# Shaping a minibinder against a Selaginella glutaredoxin domain protein

Target, a glutaredoxin domain-containing protein from Selaginella moellendorffii: MGLLDSEEDEDDAKDPLERFELRCPPGGENNVVLYCTSLRGIRKTYEECHGVQMILHSLGVYIDERDVSMHSDFRLELKELLDNIEPAAACCVPRLFIRGRYIGGAEEVRRLHEEGKLVKMLEGIRKEDPFSVCDGCGGLRFIPCLECSGSCKLVVRDLPSGMSQVSRCPDCNENGLIRCPICC

Starting minibinder, 94 residues: MRFFLFHLKKFSPAVRRILRRFFRFLENLLELIDDGDMTVDEAEEEAEYALEDILEELSGGGFSEDEEDKASAILYYLYLVFRKRFFRRERRRQ

Structure prediction before any mutation:
């Protein structure tokens, strides 16, 4: 009972992430992972993602940004991570994970930041070099598919008939993109 | 932008000129932001209008459907890259 008072007294000596649910995104064991969108069509969602991104960048940490509008597999990842504990959140962005701990959405992140707790939760996280941008993808973390150049299509000539056929490019996602092979 | 250059080489000279023109336009918007002559919101709006115009130019150029589809994808990719770079400029100024 009175737990909030005792937690404040003990937080300096304990792992600040211990109380958060362990739900590690693939490859996110040592990083900050943010599921987000750059799509402006749903204004509240975009603004919430933007707000979380601004907070995290102000603290100078490297962020593994997983933009669900660019790669639908990220939406599937998020569903797998949260569906059995918070099904309503499993389809919503932003969602923040720190070293495999599920932190929450925009309101939770803003609250933690205002209370000064987020700084402590990010101790030890790799710092982002503000002057470094990946030379391969320009910072987008995706590139156009090397085979179809982003068209999602391959033109295949049927040698027996001599006719051209169009098929779905097997090498890229729904947007004709692949993860940047240099920074991802 | 190493992979943009990789893809650029696959196109006809006429399409390459269109792609390079858009790339240079986007670079200029970034310079205007850095010089304080344009806001991030203004640059994004200008980039979006330019993308629409250049996609229309591309569709009217008589290129094959395959080349047009690929060039359109690269134009949109450039737009996405520079939109993110404009946004990073905003973050740095805070």

The site centered on the target's Asp135 to Ser151, a stretch of glycine- and cysteine-rich loops around a short strand carrying Ile143 and Pro144. It extended to target Pro181 and Ile182, a helical patch from His50 to His57, and the charged Arg40, Glu65 and Lys153. The binder met it mainly with helices 1 and 4.

All structures and binding effects were computed, not measured. Each design was made from, and compared with, the running best, initially the starting sequence.

## 1. V81I/R88Y

In binder helix 4, Val81 rested against target Gly138 and Leu140, and Arg88 formed a salt bridge with target Glu128. With V81I/R88Y, the binder was predicted to hold the target less firmly. Ile81 kept only target Leu140, while Tyr88 traded the salt bridge for contact with target Val133. Either mutation could have been responsible, and neither was kept.

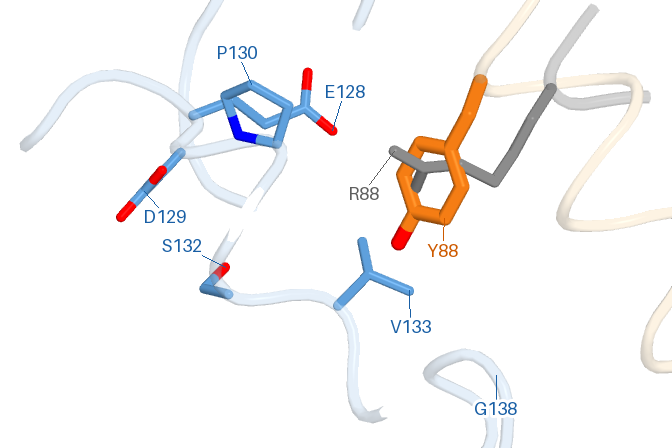
R88Y near target Glu128 and Val133, with the old side chain gray, the new one orange and target residues blue. Only one of the repeated predictions is pictured each time, with dashes for its possible hydrogen bonds; the text follows the consensus of the predictions, so the two can differ.

## 2. R2Y

Arg2, in binder helix 1, held target Asp135 through a salt bridge and a hydrogen bond between backbones. Following R2Y, predicted binding was essentially unaltered, and the running best stood. Tyr2 preserved the backbone bond and lay against target Asp135 and Gly136, suggesting that the salt bridge was replaceable.

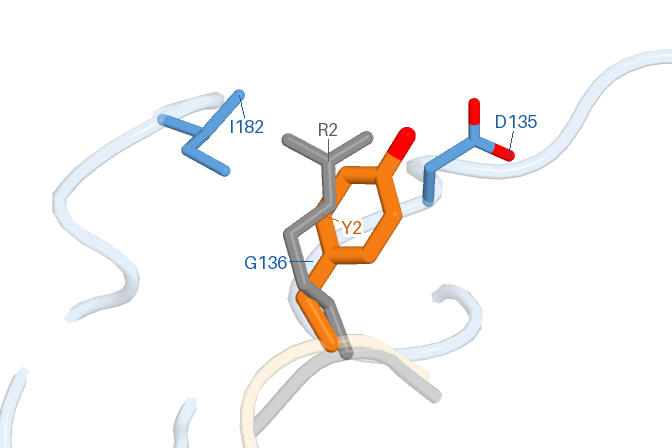
R2Y beside target Asp135, Gly136 and Ile182.

## 3. K70E

Lys70, in binder helix 4, lay against target Cys148 and Ser149. Were the binder to take on K70E, the expected result would be a large loss of binding. Glu70 touched only target Ser149. The reversed charge may have been unwelcome beside this loop, which includes target Glu147.

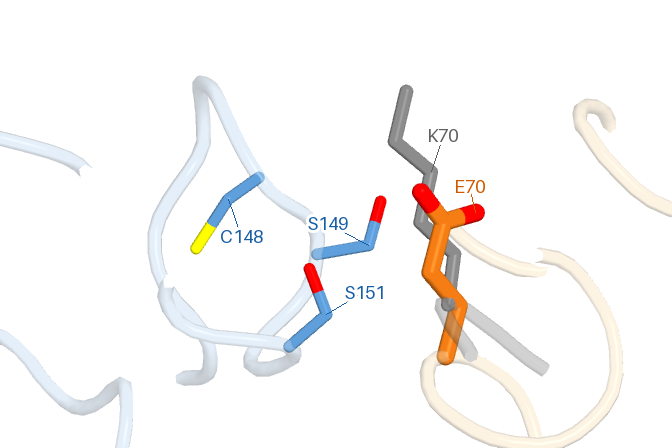
K70E beside target Cys148, Ser149 and Ser151.

## 4. F3L

Phe3, in binder helix 1, nestled among target Gly136, Ile143, Leu146, Pro181 and Ile182. With F3L, the modelled binder held the target far less firmly. Leu3 reached only Gly136 and Ile143 of that group, and binder Met1 and Arg2 lost their backbone pairing with target Asp135. Leucine was probably too small to fill this hydrophobic pocket and steady the binder's N-terminus.

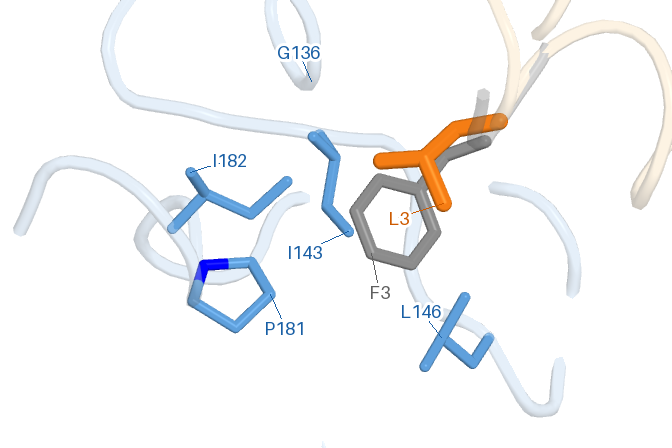
F3L among target Gly136, Ile143, Leu146, Pro181 and Ile182.

## 5. F3Y/K70E

This design changed both the pocket residue Phe3 and Lys70, the binder's contact with target Cys148 and Ser149. Following F3Y/K70E, predicted binding was reduced. Tyr3 retained the pocket contacts and added a backbone hydrogen bond with target Gly136, while Glu70 again lost target Cys148. The loss was smaller than with K70E alone, so tyrosine may have compensated in part.

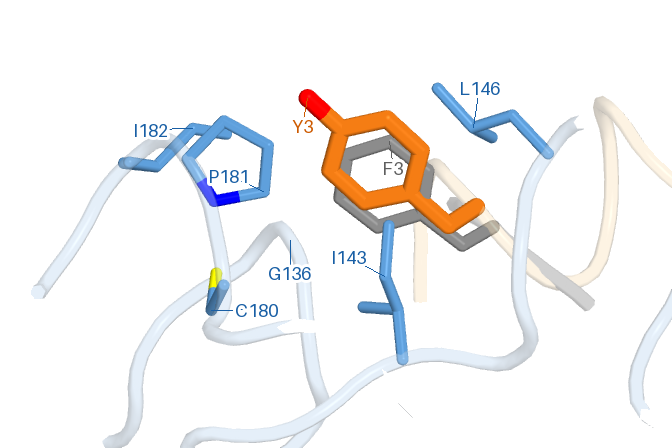
F3Y among target Gly136, Ile143, Leu146 and Ile182.

## 6. F6L

Phe6, in binder helix 1, leaned on target Leu146. Were the binder to take on F6L, the computed result would be no real change in binding. Leu6 had no lasting contact, and binder Phe3 also slipped off target Leu146, so these contacts appeared dispensable. The running best kept Phe6.

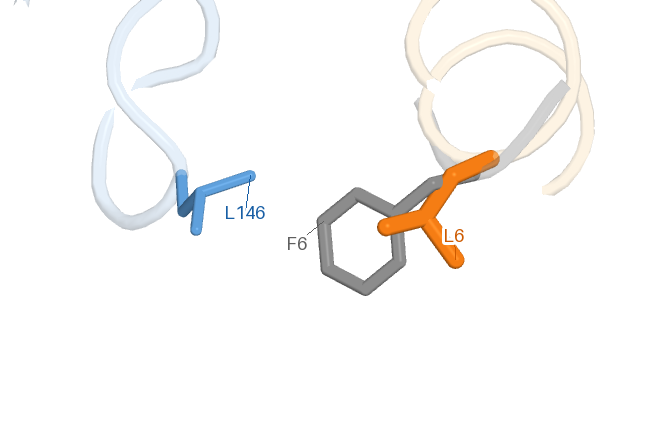
F6L beside target Leu146.

## 7. R88K

Binder Arg88 paired with target Glu128. With R88K, the binder was predicted to hold the target about as firmly. Lys88 only grazed target Ser132, and binder Phe87 left the target's helical patch, while binder Lys84 and Arg92 gained contacts. The salt bridge seemed either unimportant or offset by those gains. Arg88 stayed.

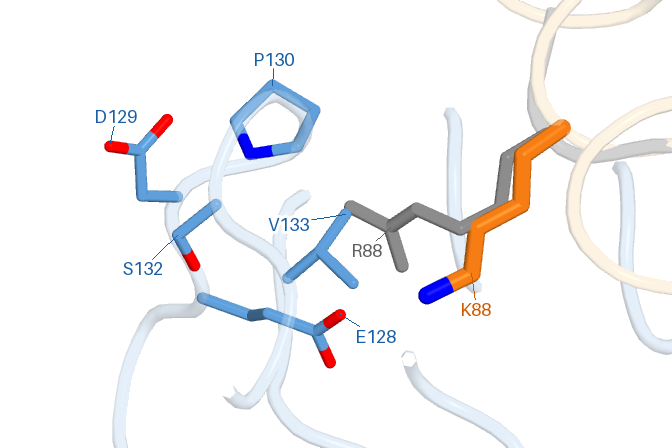
R88K near target Glu128 and Ser132.

## 8. I74E/K84H

In binder helix 4, Ile74 covered target Pro144 and Ser149, while Lys84 formed a salt bridge with target Glu65 and lay along Gly139 and Leu140. Following I74E/K84H, predicted binding was greatly reduced. The binder could not be placed reliably, so no new contacts could be read. Burying a carboxylate and removing a salt bridge were both plausible causes.

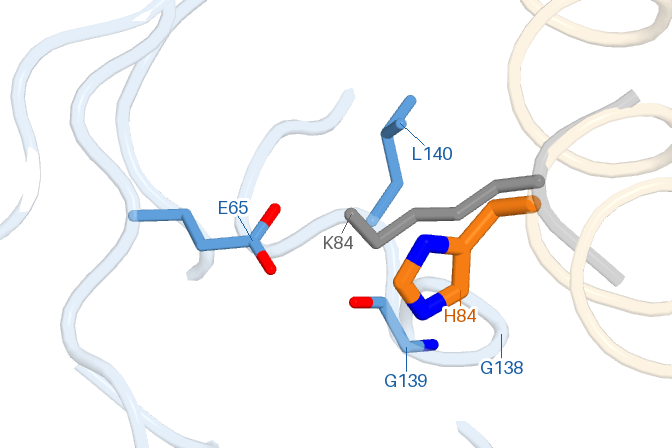
K84H with target Glu65, Gly139 and Leu140.

## 9. F3W

Binder Phe3 occupied the pocket lined by target Ile143, Leu146, Pro181 and Ile182. Were the binder to take on F3W, a large loss of binding would be expected. Trp3 hydrogen-bonded to the target's Gly136 backbone and touched Ile143 and Pro144, but missed the rest of the pocket. The backbone pairing and salt bridge with target Asp135 also disappeared. The indole was probably too bulky to sit where phenylalanine had.

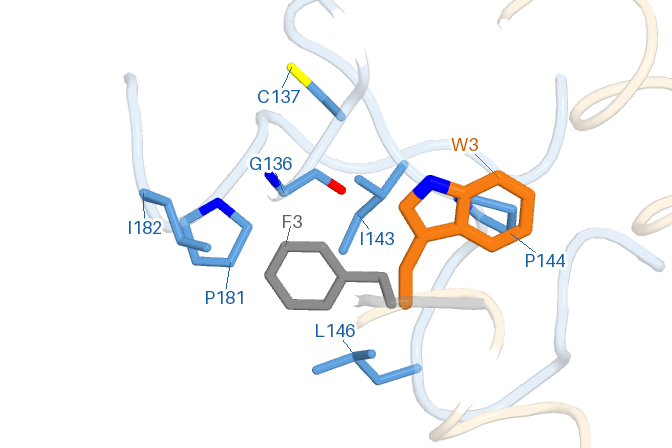
F3W among target Gly136, Ile143, Pro144 and Pro181.

## 10. K70N/R88W

Binder Lys70 touched target Cys148 and Ser149, and binder Arg88 paired with target Glu128. With K70N/R88W, the modelled binder held the target less firmly. Asn70 kept target Ser149 and hydrogen-bonded to Ser151. Trp88 settled against target His57, and binder Arg83 and Arg91 lost hydrogen bonds to target Ser38 and His57, respectively. Those losses may have mattered, but neither mutation was tested alone.

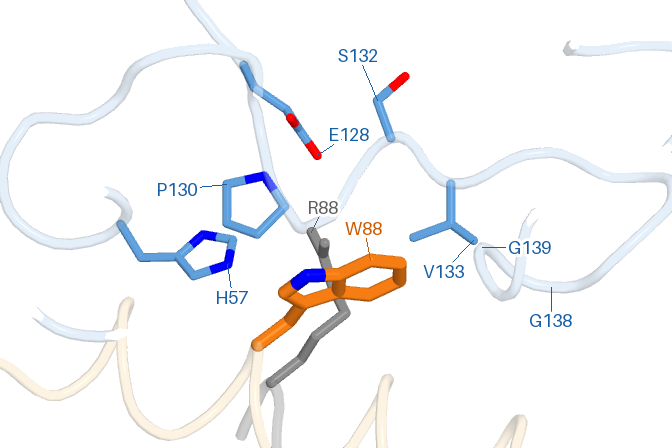
R88W near target His57 and Glu128.

## 11. F87R

Phe87, in binder helix 4, sat on target His50, Gln53 and Met54. Following F87R, predicted binding was enhanced, and this design became the running best. Arg87 hydrogen-bonded to the target's Ser38 backbone and lay against Tyr46, despite the like charge of target Arg40 nearby. Binder Asp41 gained a salt bridge with that arginine, binder Leu80 reached target Met70, and binder Lys84 bonded to the target's Gly139 backbone. The benefit may have come from this wider adjustment.

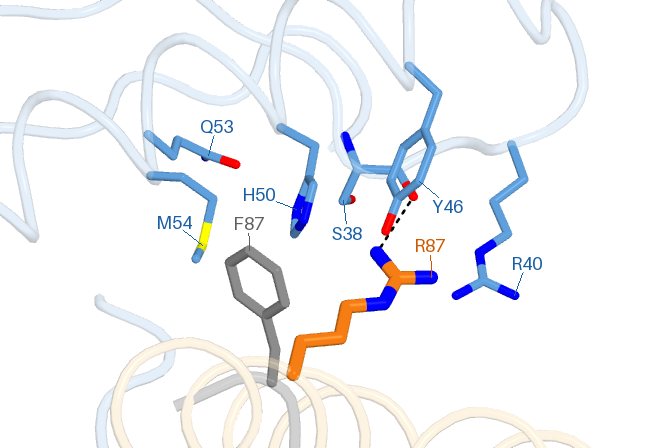
F87R with target Ser38, Arg40, Tyr46, His50 and Met54.

## 12. E44D/Q94K

Glu44, in binder helix 3, formed a salt bridge with target Arg40, and the binder's terminal Gln94 touched target Met54. Were the binder to take on E44D/Q94K, the predicted result would be a loss of binding. Asp44 kept the bridge, but Lys94 found no stable partner, and binder Arg91 also left target Met54. Binder Lys84 and Arg87 lost their bonds to the target backbone. These losses probably contributed, though the mutations' shares were unknown.

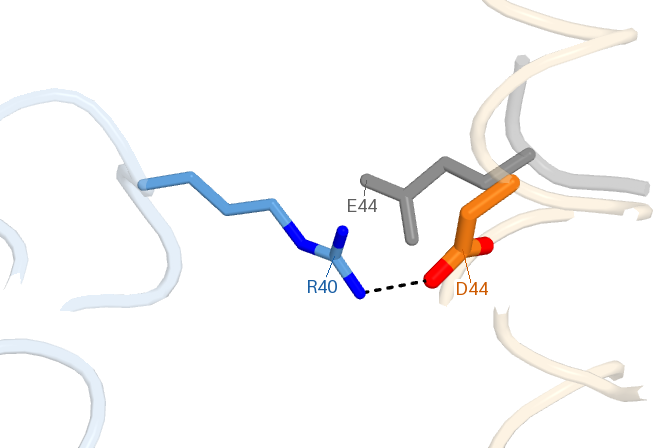
E44D beside target Arg40.

## 13. Y77W/R91F

In binder helix 4, Tyr77 covered target Leu140, Ile143 and Pro144 and hydrogen-bonded to the Cys137 backbone. Binder Arg91 touched target Met54 and His57 and paired with Glu65. With Y77W/R91F, the binder was predicted to hold the target more firmly, and both mutations joined F87R in the running best.

Trp77 stayed on target Ile143 and Pro144 and bonded to the Phe142 backbone. Phe91 spread over target His50, Gln53, Met54 and His57, returning an aromatic ring to the patch that binder Phe87 had once covered. Binder Glu90 also gained a hydrogen bond to target His50. Either new ring, or both, could have supplied the improvement.

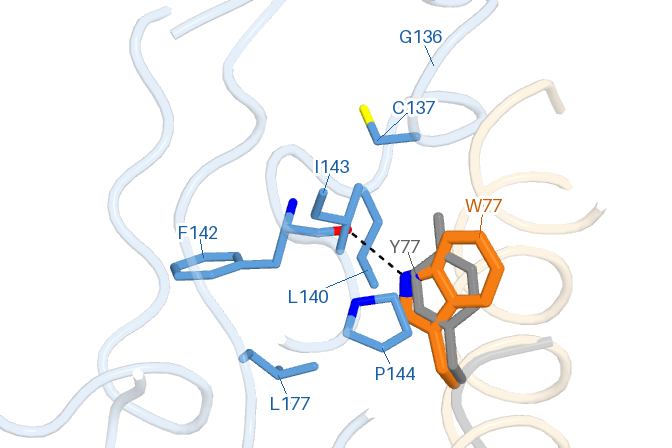
Y77W with target Cys137, Phe142, Ile143 and Pro144.

## 14. R92W

Arg92, near the end of binder helix 4, rested on target Phe131. Following R92W, computed binding was essentially unaltered, and the mutation was not kept. Trp92 moved to target Glu128 and Pro130, apparently exchanging one peripheral contact for others of similar worth.

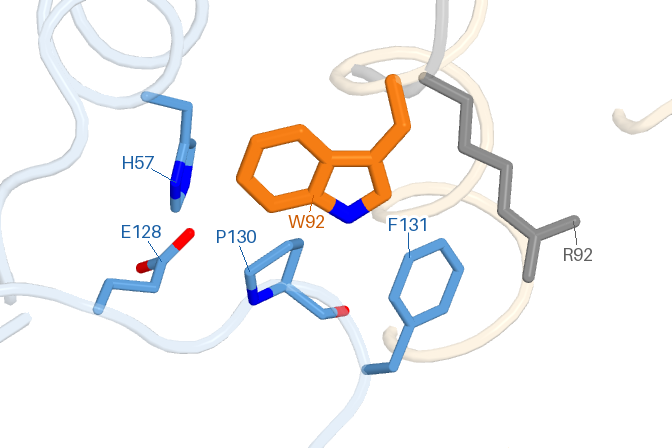
R92W near target Glu128, Pro130 and Phe131.

## 15. A73V/I74V

In binder helix 4, Ala73 faced target Gly150, and Ile74 covered target Pro144 and Ser149. Were the binder to take on A73V/I74V, weaker binding would be expected. Val73 still met target Gly150, but Val74 only brushed target Pro144. Binder His7 lost its hydrogen bond to target Ser149, and binder Asp69 its salt bridge with target Lys153. Added bulk at 73 or shorter reach at 74 may have loosened the fit.

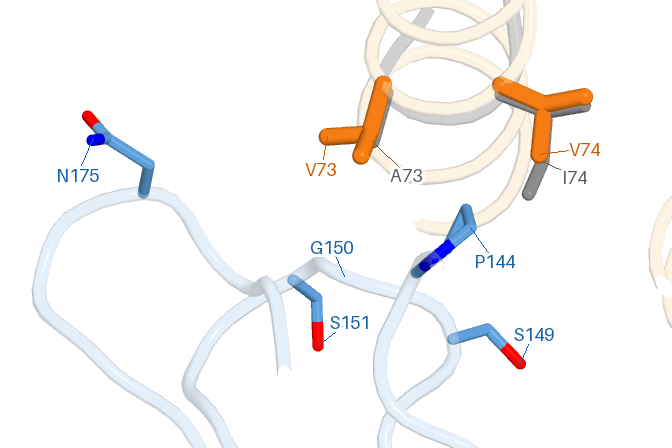
A73V/I74V with target Pro144, Ser149 and Gly150.

## 16. R92N

Binder Arg92, on target Phe131, was changed again. With R92N, the modelled binder held the target about as firmly, leaving the running best in place. Asn92 hydrogen-bonded to target His57. Since charged, aromatic and small polar side chains fared alike, this position probably contributed little.

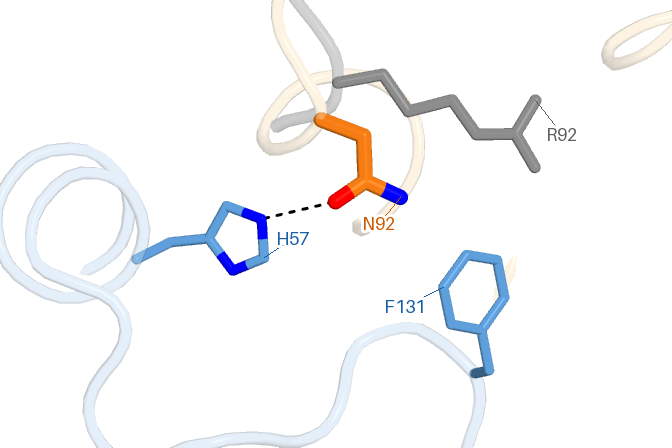
R92N near target His57 and Phe131.

## 17. K70Q

Binder Lys70 still touched target Cys148 and Ser149. Following K70Q, predicted binding was essentially unaltered, and lysine stayed. Gln70 kept only target Ser149, to which binder Lys10 gained a hydrogen bond, just as with K70E. These contacts therefore could not explain glutamate's penalty, which more likely came from its negative charge.

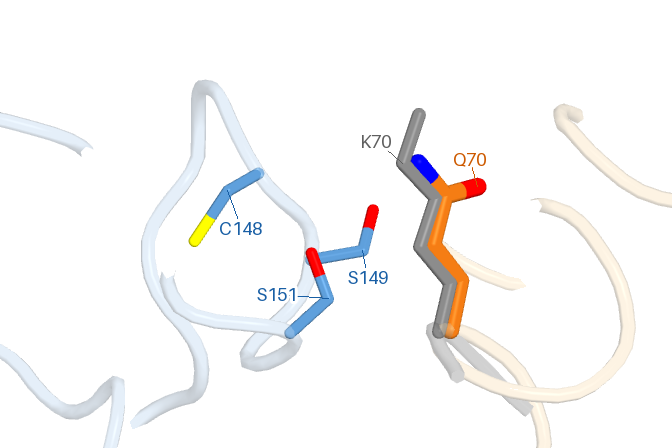
K70Q beside target Cys148, Ser149 and Ser151.

## 18. R2D/F3P

Binder Arg2 paired backbones with target Asp135 and touched Ile182, while binder Phe3 filled its pocket. Were the binder to take on R2D/F3P, the predicted result would be a large loss of binding. Asp2 made no persistent contact, Pro3 reached only target Asp135 and Gly136, and binder Met1 lost its hydrogen bonds. Proline lacks both an aromatic ring and a backbone NH, which may explain the disruption, although placing aspartate near target Asp135 could also have hurt.

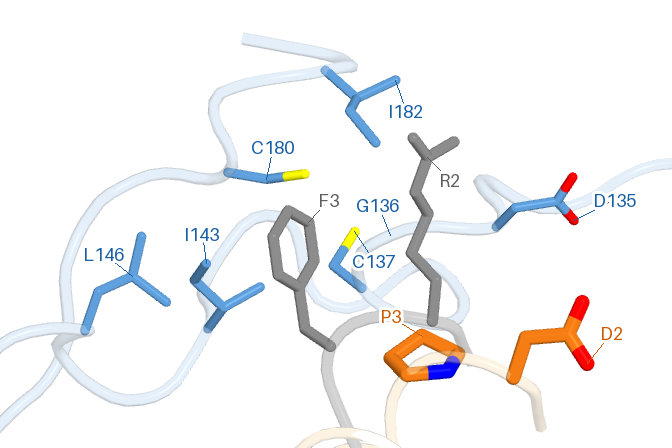
R2D/F3P with target Asp135, Gly136, Ile143 and Ile182.

## What the predictions favored

The best design overall was design 13, carrying Y77W/F87R/R91F. It was predicted to bind far better than the start, with a confidently modelled interface.

Final sequence: MRFFLFHLKKFSPAVRRILRRFFRFLENLLELIDDGDMTVDEAEEEAEYALEDILEELSGGGFSEDEEDKASAILYWLYLVFRKRFRRREFRRQ

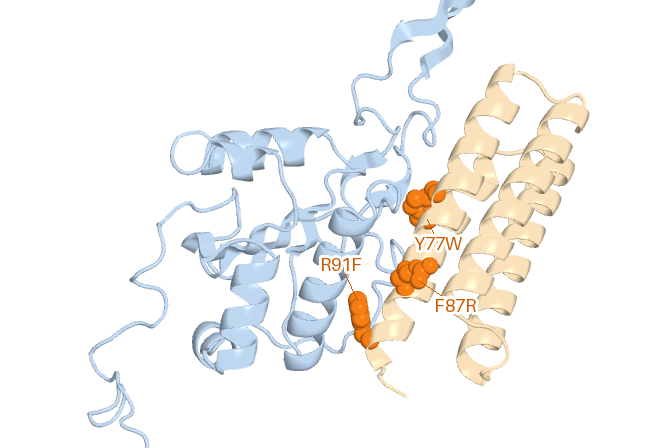
The final complex, with the target pale blue, the binder pale orange and the side chains of Y77W/F87R/R91F as orange spheres.

In binder helix 1, the predictions favored phenylalanine, or possibly tyrosine, at position 3, reaching target Pro181 and Ile182 while the preceding backbone paired with target Asp135. In helix 4, they favored Ala73 and Ile74 together against the target's Pro144 to Gly150 stretch, arginine at 87, and the combination of Trp77 on the target's short strand with Phe91 on its helical patch. Binder His7 and Lys84 supplied polar contacts, though their individual worth was not isolated. Binder positions 2, 6, 88 and 92 tolerated the single substitutions tried, and position 70 accepted lysine or glutamine.

The clearest things to avoid were leucine or tryptophan at binder position 3 and a negative charge at 70. The pairs R2D/F3P and I74E/K84H were also strongly disfavored, and aromatic residues at 88 appeared only in double mutants with weaker predicted binding.